Engineer: The target is a pyridoxamine 5'-phosphate oxidase family protein from Clostridium: MDFLKEFNRLMEESKNIALATSKDNLPNVRILSYSYDAQDKGVVYFLTFKGTQKTFELEENNKVSFTTIPDGTSEVIRVADAIVSKCEGDIDKIKSIIIKRFPEQEALISNSGHILDFYEIKFNEANVILGPNKTGKVIL

The starting nanobody, numbered sequentially like the target, is: QVQLVESGGGLVQAGGSLRLSCAASGFTVIRYYMYWYRQAPGKEREWVAAIEPFSDDTEYADSVKGRFTISRDNAKNTVYLQMNSLKPEDTAVYYCYVYVDRKYWGQGTQVTVSA

Analyst: All structures and binding effects here are model predictions, so experiments might show something different.

Engineer: Do the binder swaps Y33R and Y99R strengthen its hold on the target?

Analyst: No, predicted binding gets weaker. In the parent sequence, Tyr33 in CDR1 rests against target Gln105, and Tyr99 in CDR3 against target Pro103 and Glu104. The variant has no reliable pose, but flexible arginines may replace those flat rings poorly.

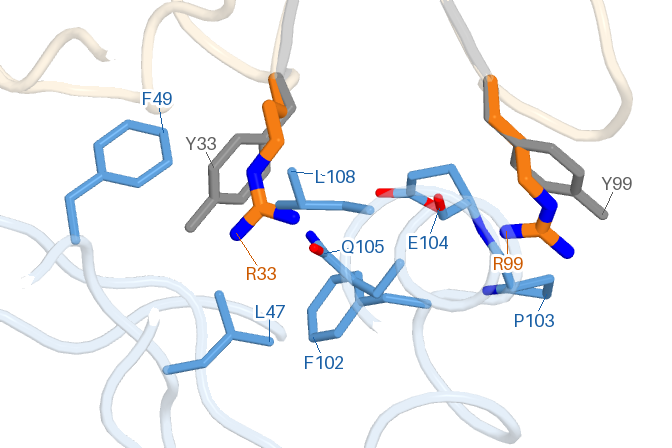
Y33R and Y99R, overlaid on the earlier pose near target Pro103, Glu104 and Gln105, with old side chains gray, new ones orange and target residues blue. The close-ups each come from a single predicted structure, whose polar contacts are dashed; a bond that most other predictions lack is treated as absent in the text.

Engineer: Do E52R, T58G and E59R in CDR2 make a better binder?

Analyst: No, a worse one is predicted, with no dependable placement. Binder Glu52 normally hydrogen-bonds to target Thr48 and the Phe49 backbone and forms a salt bridge with target Lys54, which arginine would probably repel.

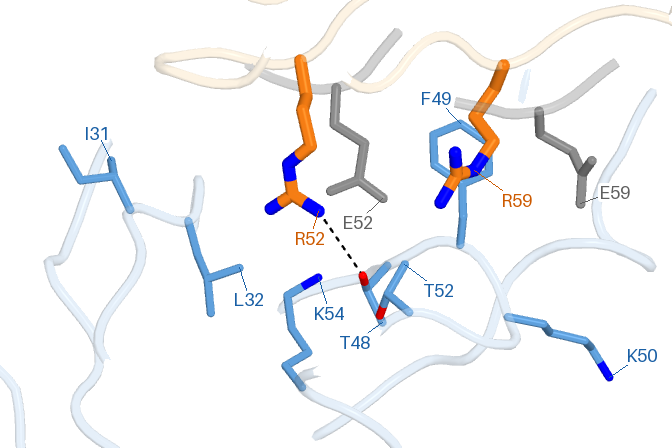
E52R and E59R near target Thr48, Phe49 and Lys54.

Engineer: Is a design with R31H, E59I and Y99R worth synthesizing for tighter binding?

Analyst: No, it is expected to bind worse. Binder Arg31 only grazes the target, but Glu59 lies against target Phe49 and Ile115, and Tyr99 is replaced again. The pose is too uncertain to assign blame.

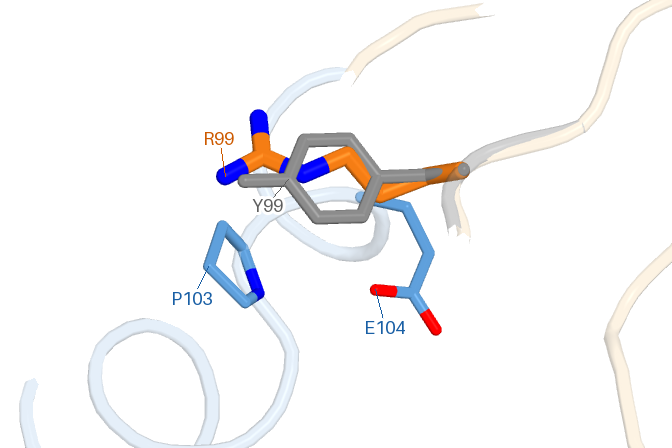
Y99R, overlaid on the earlier pose beside target Pro103 and Glu104.

Engineer: Assume E52D, T58W and Y99R are introduced. Does binding drop?

Analyst: Yes, it is predicted to drop, and no clear pose emerges. Aspartate keeps the charge of binder Glu52 but may be too short to reach its partners, though the other swaps could also be responsible.

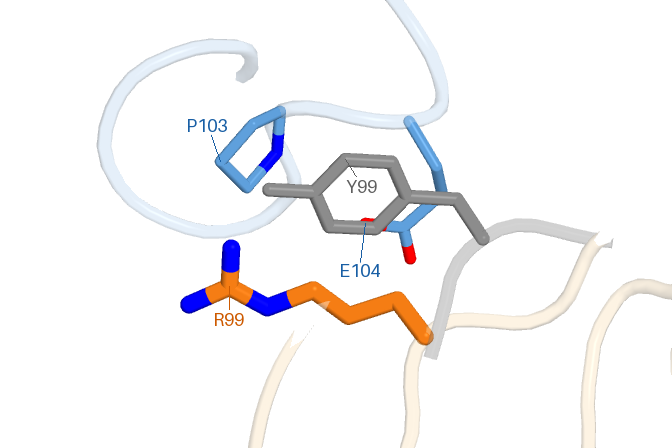
Y99R beside target Pro103 and Glu104.

Engineer: Should A50S, T58R and Y99L be considered a downgrade?

Analyst: Yes, a predicted downgrade, again without a trustworthy pose. Binder Ala50 and Thr58 merely brush target Phe49, so suspicion falls on Tyr99, whose ring leucine may not replace.

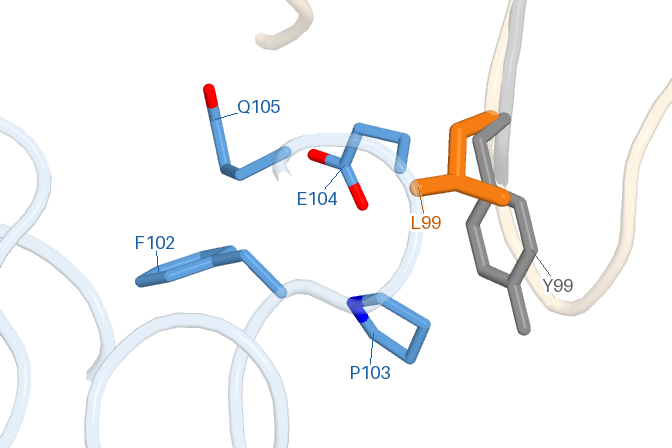
Y99L, overlaid on the earlier pose near target Pro103 and Glu104.

Engineer: Do Y33W, Y35W and P53D strengthen the hold?

Analyst: Yes, modelled binding strengthens, and this becomes the parent sequence. In CDR1, Trp33 keeps target Gln105 and adds Leu47 and Phe49, while Trp35 extends from target Leu108 to Glu104 and Gln105. The larger rings plausibly cover more greasy surface. In CDR2, Asp53 hydrogen-bonds to target Ser33, which proline's side chain cannot do. The three share the credit.

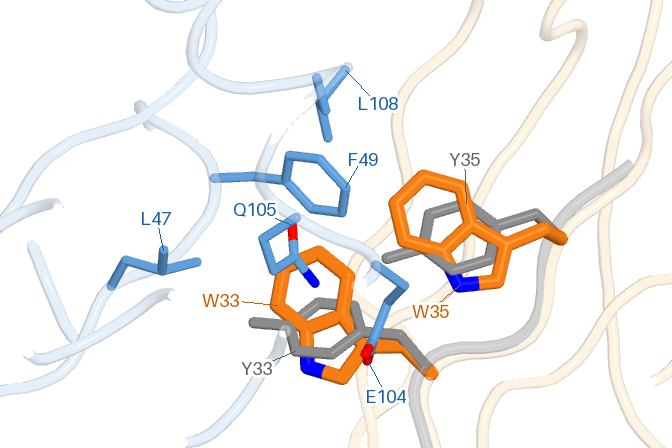
Y33W and Y35W among target Leu47, Phe49, Glu104, Gln105 and Leu108.

Engineer: Do E52Y, T58Y and E59I improve the binder?

Analyst: No, it is predicted to be far worse, with no settled pose. A bulky, neutral tyrosine cannot reproduce the salt bridge of binder Glu52, which may account for some of the loss.

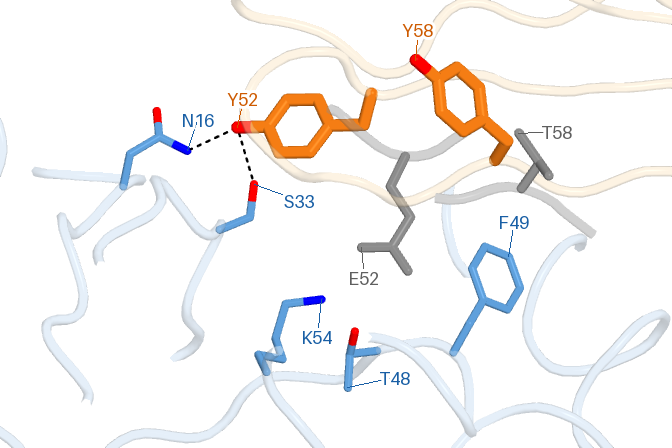
E52Y and T58Y near target Thr48, Phe49 and Lys54.

Engineer: Is E52M with D57T and Y97E worth making?

Analyst: No, expect much weaker binding. Binder Glu52 and Asp57 both pair with target Lys54, and this design removes both charges. It also puts an acid at binder position 97, where tyrosine touches target Glu104. Repulsion is plausible, but the placement is unreliable.

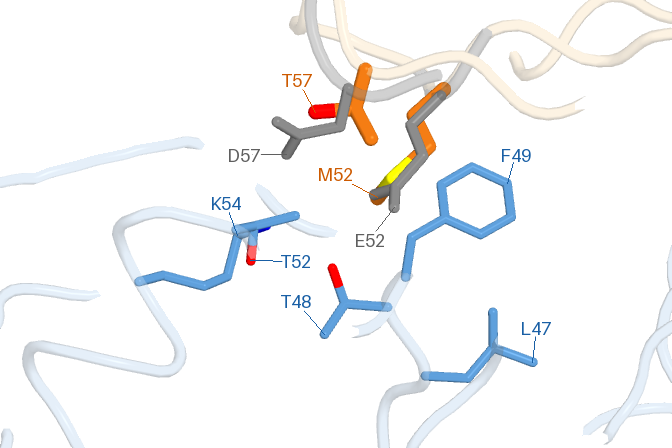
E52M and D57T near target Thr48, Thr52 and Lys54.

Engineer: Suppose R31L and D101K go in. Does binding fall?

Analyst: Yes, it is predicted to fall. Neither binder position touches the target steadily before or after, so the contacts don't explain it.

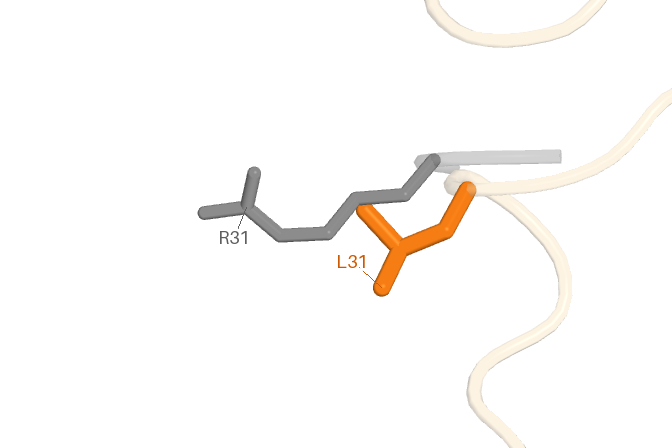
R31L, with no target residue close enough to draw.

Engineer: Would R31L with F54G and K103E be a downgrade?

Analyst: No, a predicted upgrade, and the new parent sequence. Binder Leu31 now nestles against target Asn16 and Ile31, and its backbone hydrogen-bonds to Asn16. Gly54 gives up phenylalanine's contacts with those residues but bonds backbone to backbone with target Ile31. Binder Glu103 makes no lasting contact. Since R31L also appears in the previous design, removing the ring may be what lets leucine settle.

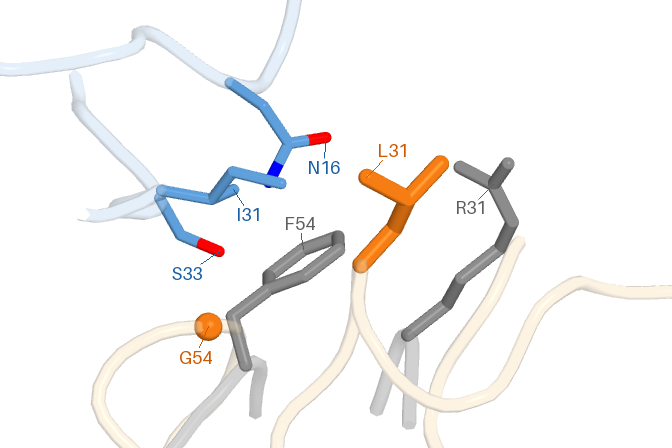
R31L and F54G near target Asn16, Ile31 and Ser33.

Engineer: Do D57Y and Y99H tighten the grip?

Analyst: No, computed binding gets much weaker, and the pose becomes uncertain. Binder Asp57 loses the charge that pairs with target Lys54, and histidine offers a smaller ring than Tyr99. Either could matter.

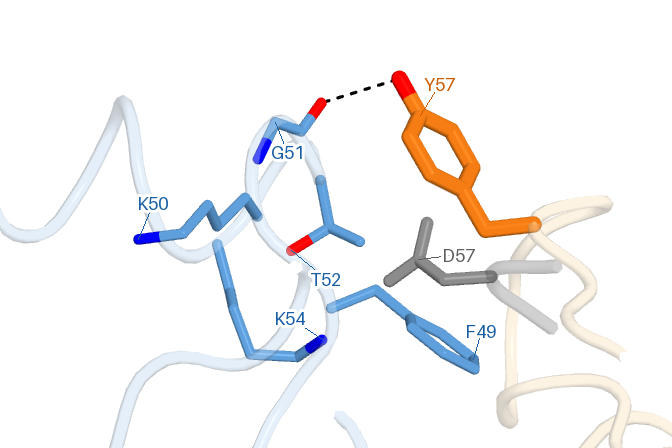
D57Y near target Thr52 and Lys54.

Engineer: Do W33F, D57P and Y99W give a better binder?

Analyst: No, a far worse one is predicted, with no firm placement. Phenylalanine may cover target Leu47, Phe49 and Leu108 less well than binder Trp33, and proline removes an acid while constraining the loop. Keeping position 99 aromatic doesn't rescue the combination.

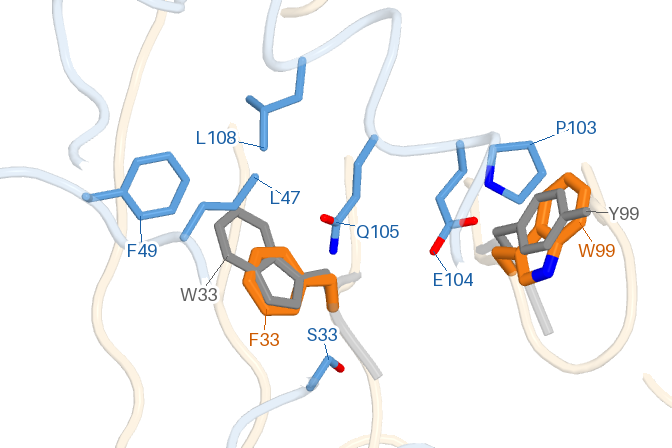
W33F and Y99W near target Leu47, Phe49, Pro103 and Glu104.

Engineer: Is L31I with Y99I worth synthesizing?

Analyst: No, it is expected to bind far worse, and lacks a convincing pose. Isoleucine branches nearer the backbone than binder Leu31 and may fit badly against target Asn16, but losing Tyr99 could equally explain it.

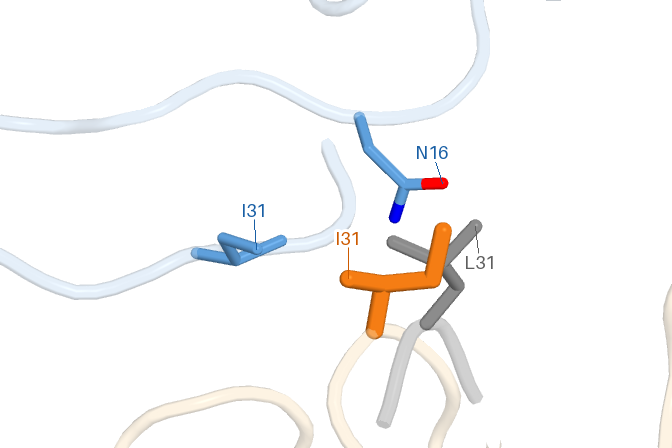
L31I beside target Asn16 and Ile31.

Engineer: With G54E, D57E and Y99N, does binding drop?

Analyst: Yes, it is predicted to drop, and the binder shifts. Its Asn99 now hydrogen-bonds to target Asn16 and Ser33, and Glu57 trades the salt bridge for a bond to the target Gln53 backbone. Binder Glu54 and Leu31 lose their steady contacts. The new bonds apparently don't compensate.

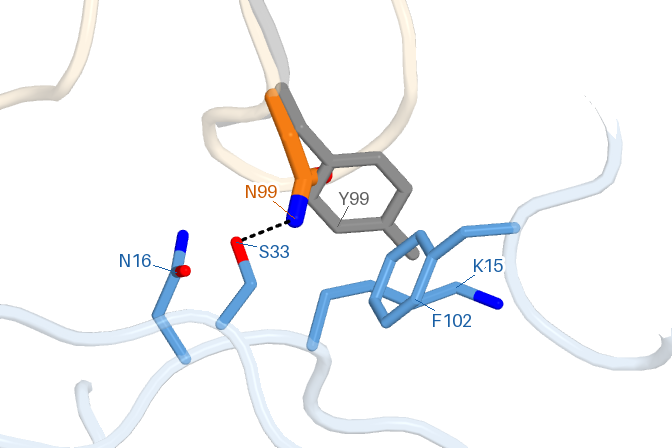
Y99N near target Asn16, Ser33 and Phe102, with the old binder overlaid on the new pose.

Engineer: Do W33Y, W35Y and D53P count as a downgrade?

Analyst: Yes, a large predicted downgrade. Binder Tyr33 bonds to the target Leu47 backbone, but neither tyrosine keeps the tryptophans' contacts with target Phe49 or Leu108. Pro53 forfeits the hydrogen bonds to target Ser33. This reversal supports the earlier trio as a group.

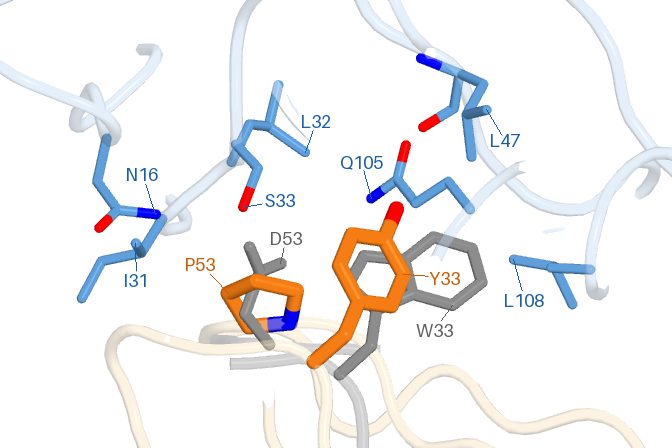
W33Y and D53P near target Ser33, Leu47 and Gln105.

Engineer: Do A50P, D53N and D57N strengthen binding?

Analyst: No, it weakens in the prediction. Binder Asn53 hydrogen-bonds to target Asn16 and Ser33 but loses the Ser33 backbone. Asn57 still touches target Thr52 without the Lys54 salt bridge, and Pro50 eases away from target Phe49. Amides seem to be incomplete substitutes for these acids.

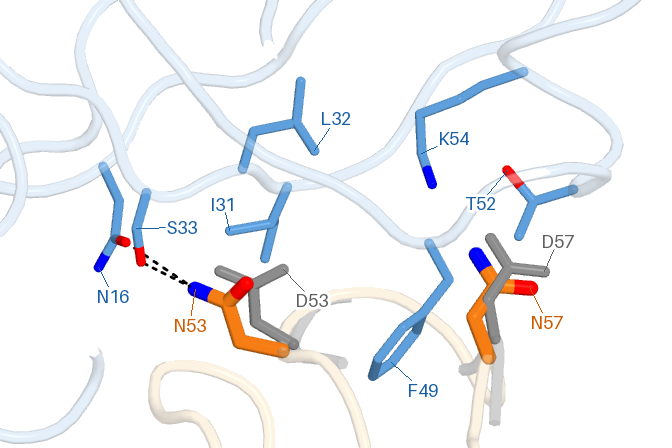
D53N and D57N near target Asn16, Ser33, Thr52 and Lys54.

Engineer: Do S55G and T58Y make a better binder?

Analyst: Yes, the prediction says they do, and both join the parent sequence. The direct contacts don't explain it: binder Gly55 loses serine's contact with target Arg30, and Tyr58 only skims target Phe49. Perhaps glycine lets CDR2 resettle, since Asp53 gains a hydrogen bond to target Asn16, although Gly54 loses its backbone bond.

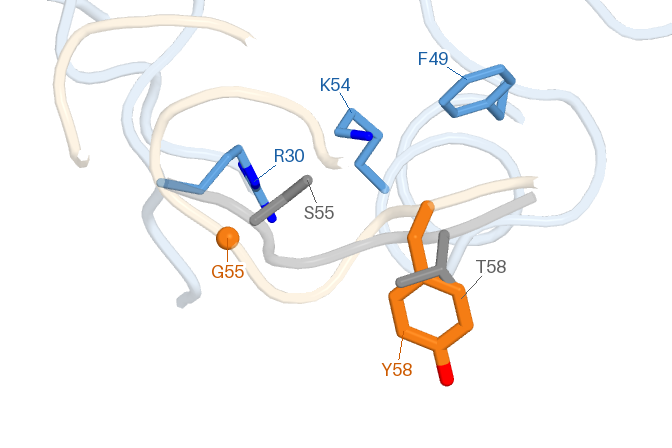
S55G and T58Y near target Arg30, Phe49 and Lys54.

Engineer: Is E52Q with D53N worth making?

Analyst: No, predicted binding is far worse. Binder Gln52 keeps the hydrogen bonds to target Thr48 and Phe49 but loses the Lys54 salt bridge. Asn53 keeps target Asn16 and Ser33, yet loses the Ser33 backbone bond and contact with Leu32. With shapes so similar, charge probably matters, though the two swaps can't be separated.

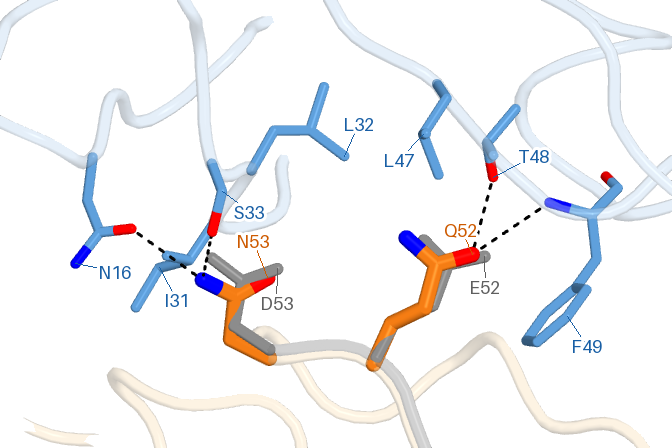
E52Q and D53N near target Asn16, Ser33, Thr48 and Phe49.

Engineer: Which design is best overall?

Analyst: The one carrying R31L, Y33W, Y35W, P53D, F54G, S55G, T58Y and K103E. It has a confidently modelled interface and is predicted to bind far better than the start: QVQLVESGGGLVQAGGSLRLSCAASGFTVILYWMWWYRQAPGKEREWVAAIEDGGDDYEYADSVKGRFTISRDNAKNTVYLQMNSLKPEDTAVYYCYVYVDREYWGQGTQVTVSA

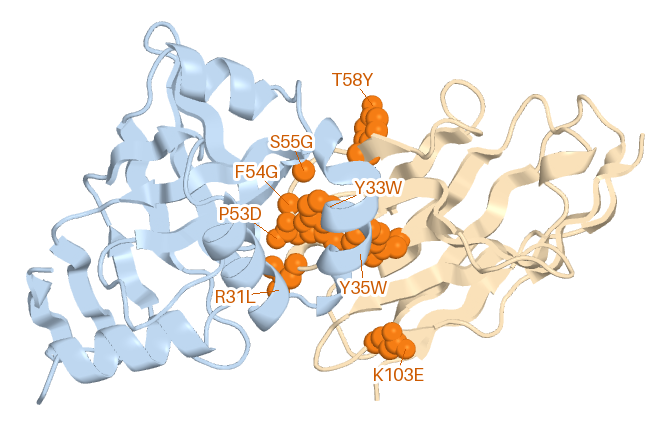
The final complex, with the target pale blue, the binder pale orange and changed side chains as orange spheres.

Engineer: What does this target want from a binder?

Analyst: The predictions favor three acids in CDR2: Glu52 and Asp57 for target Lys54, and Asp53 for target Asn16 and Ser33. They favor tryptophans at binder positions 33 and 35, spanning target Leu47, Phe49 and the helix from Glu104 to Leu108, with Tyr99 against target Pro103 and Glu104. Binder Leu31 suits target Asn16 and Ile31 when accompanied by Gly54.

They argue against neutralizing those acids, shrinking the tryptophans or replacing Glu52 or Tyr99. Every design changes several residues at once, so each single-position preference remains an inference.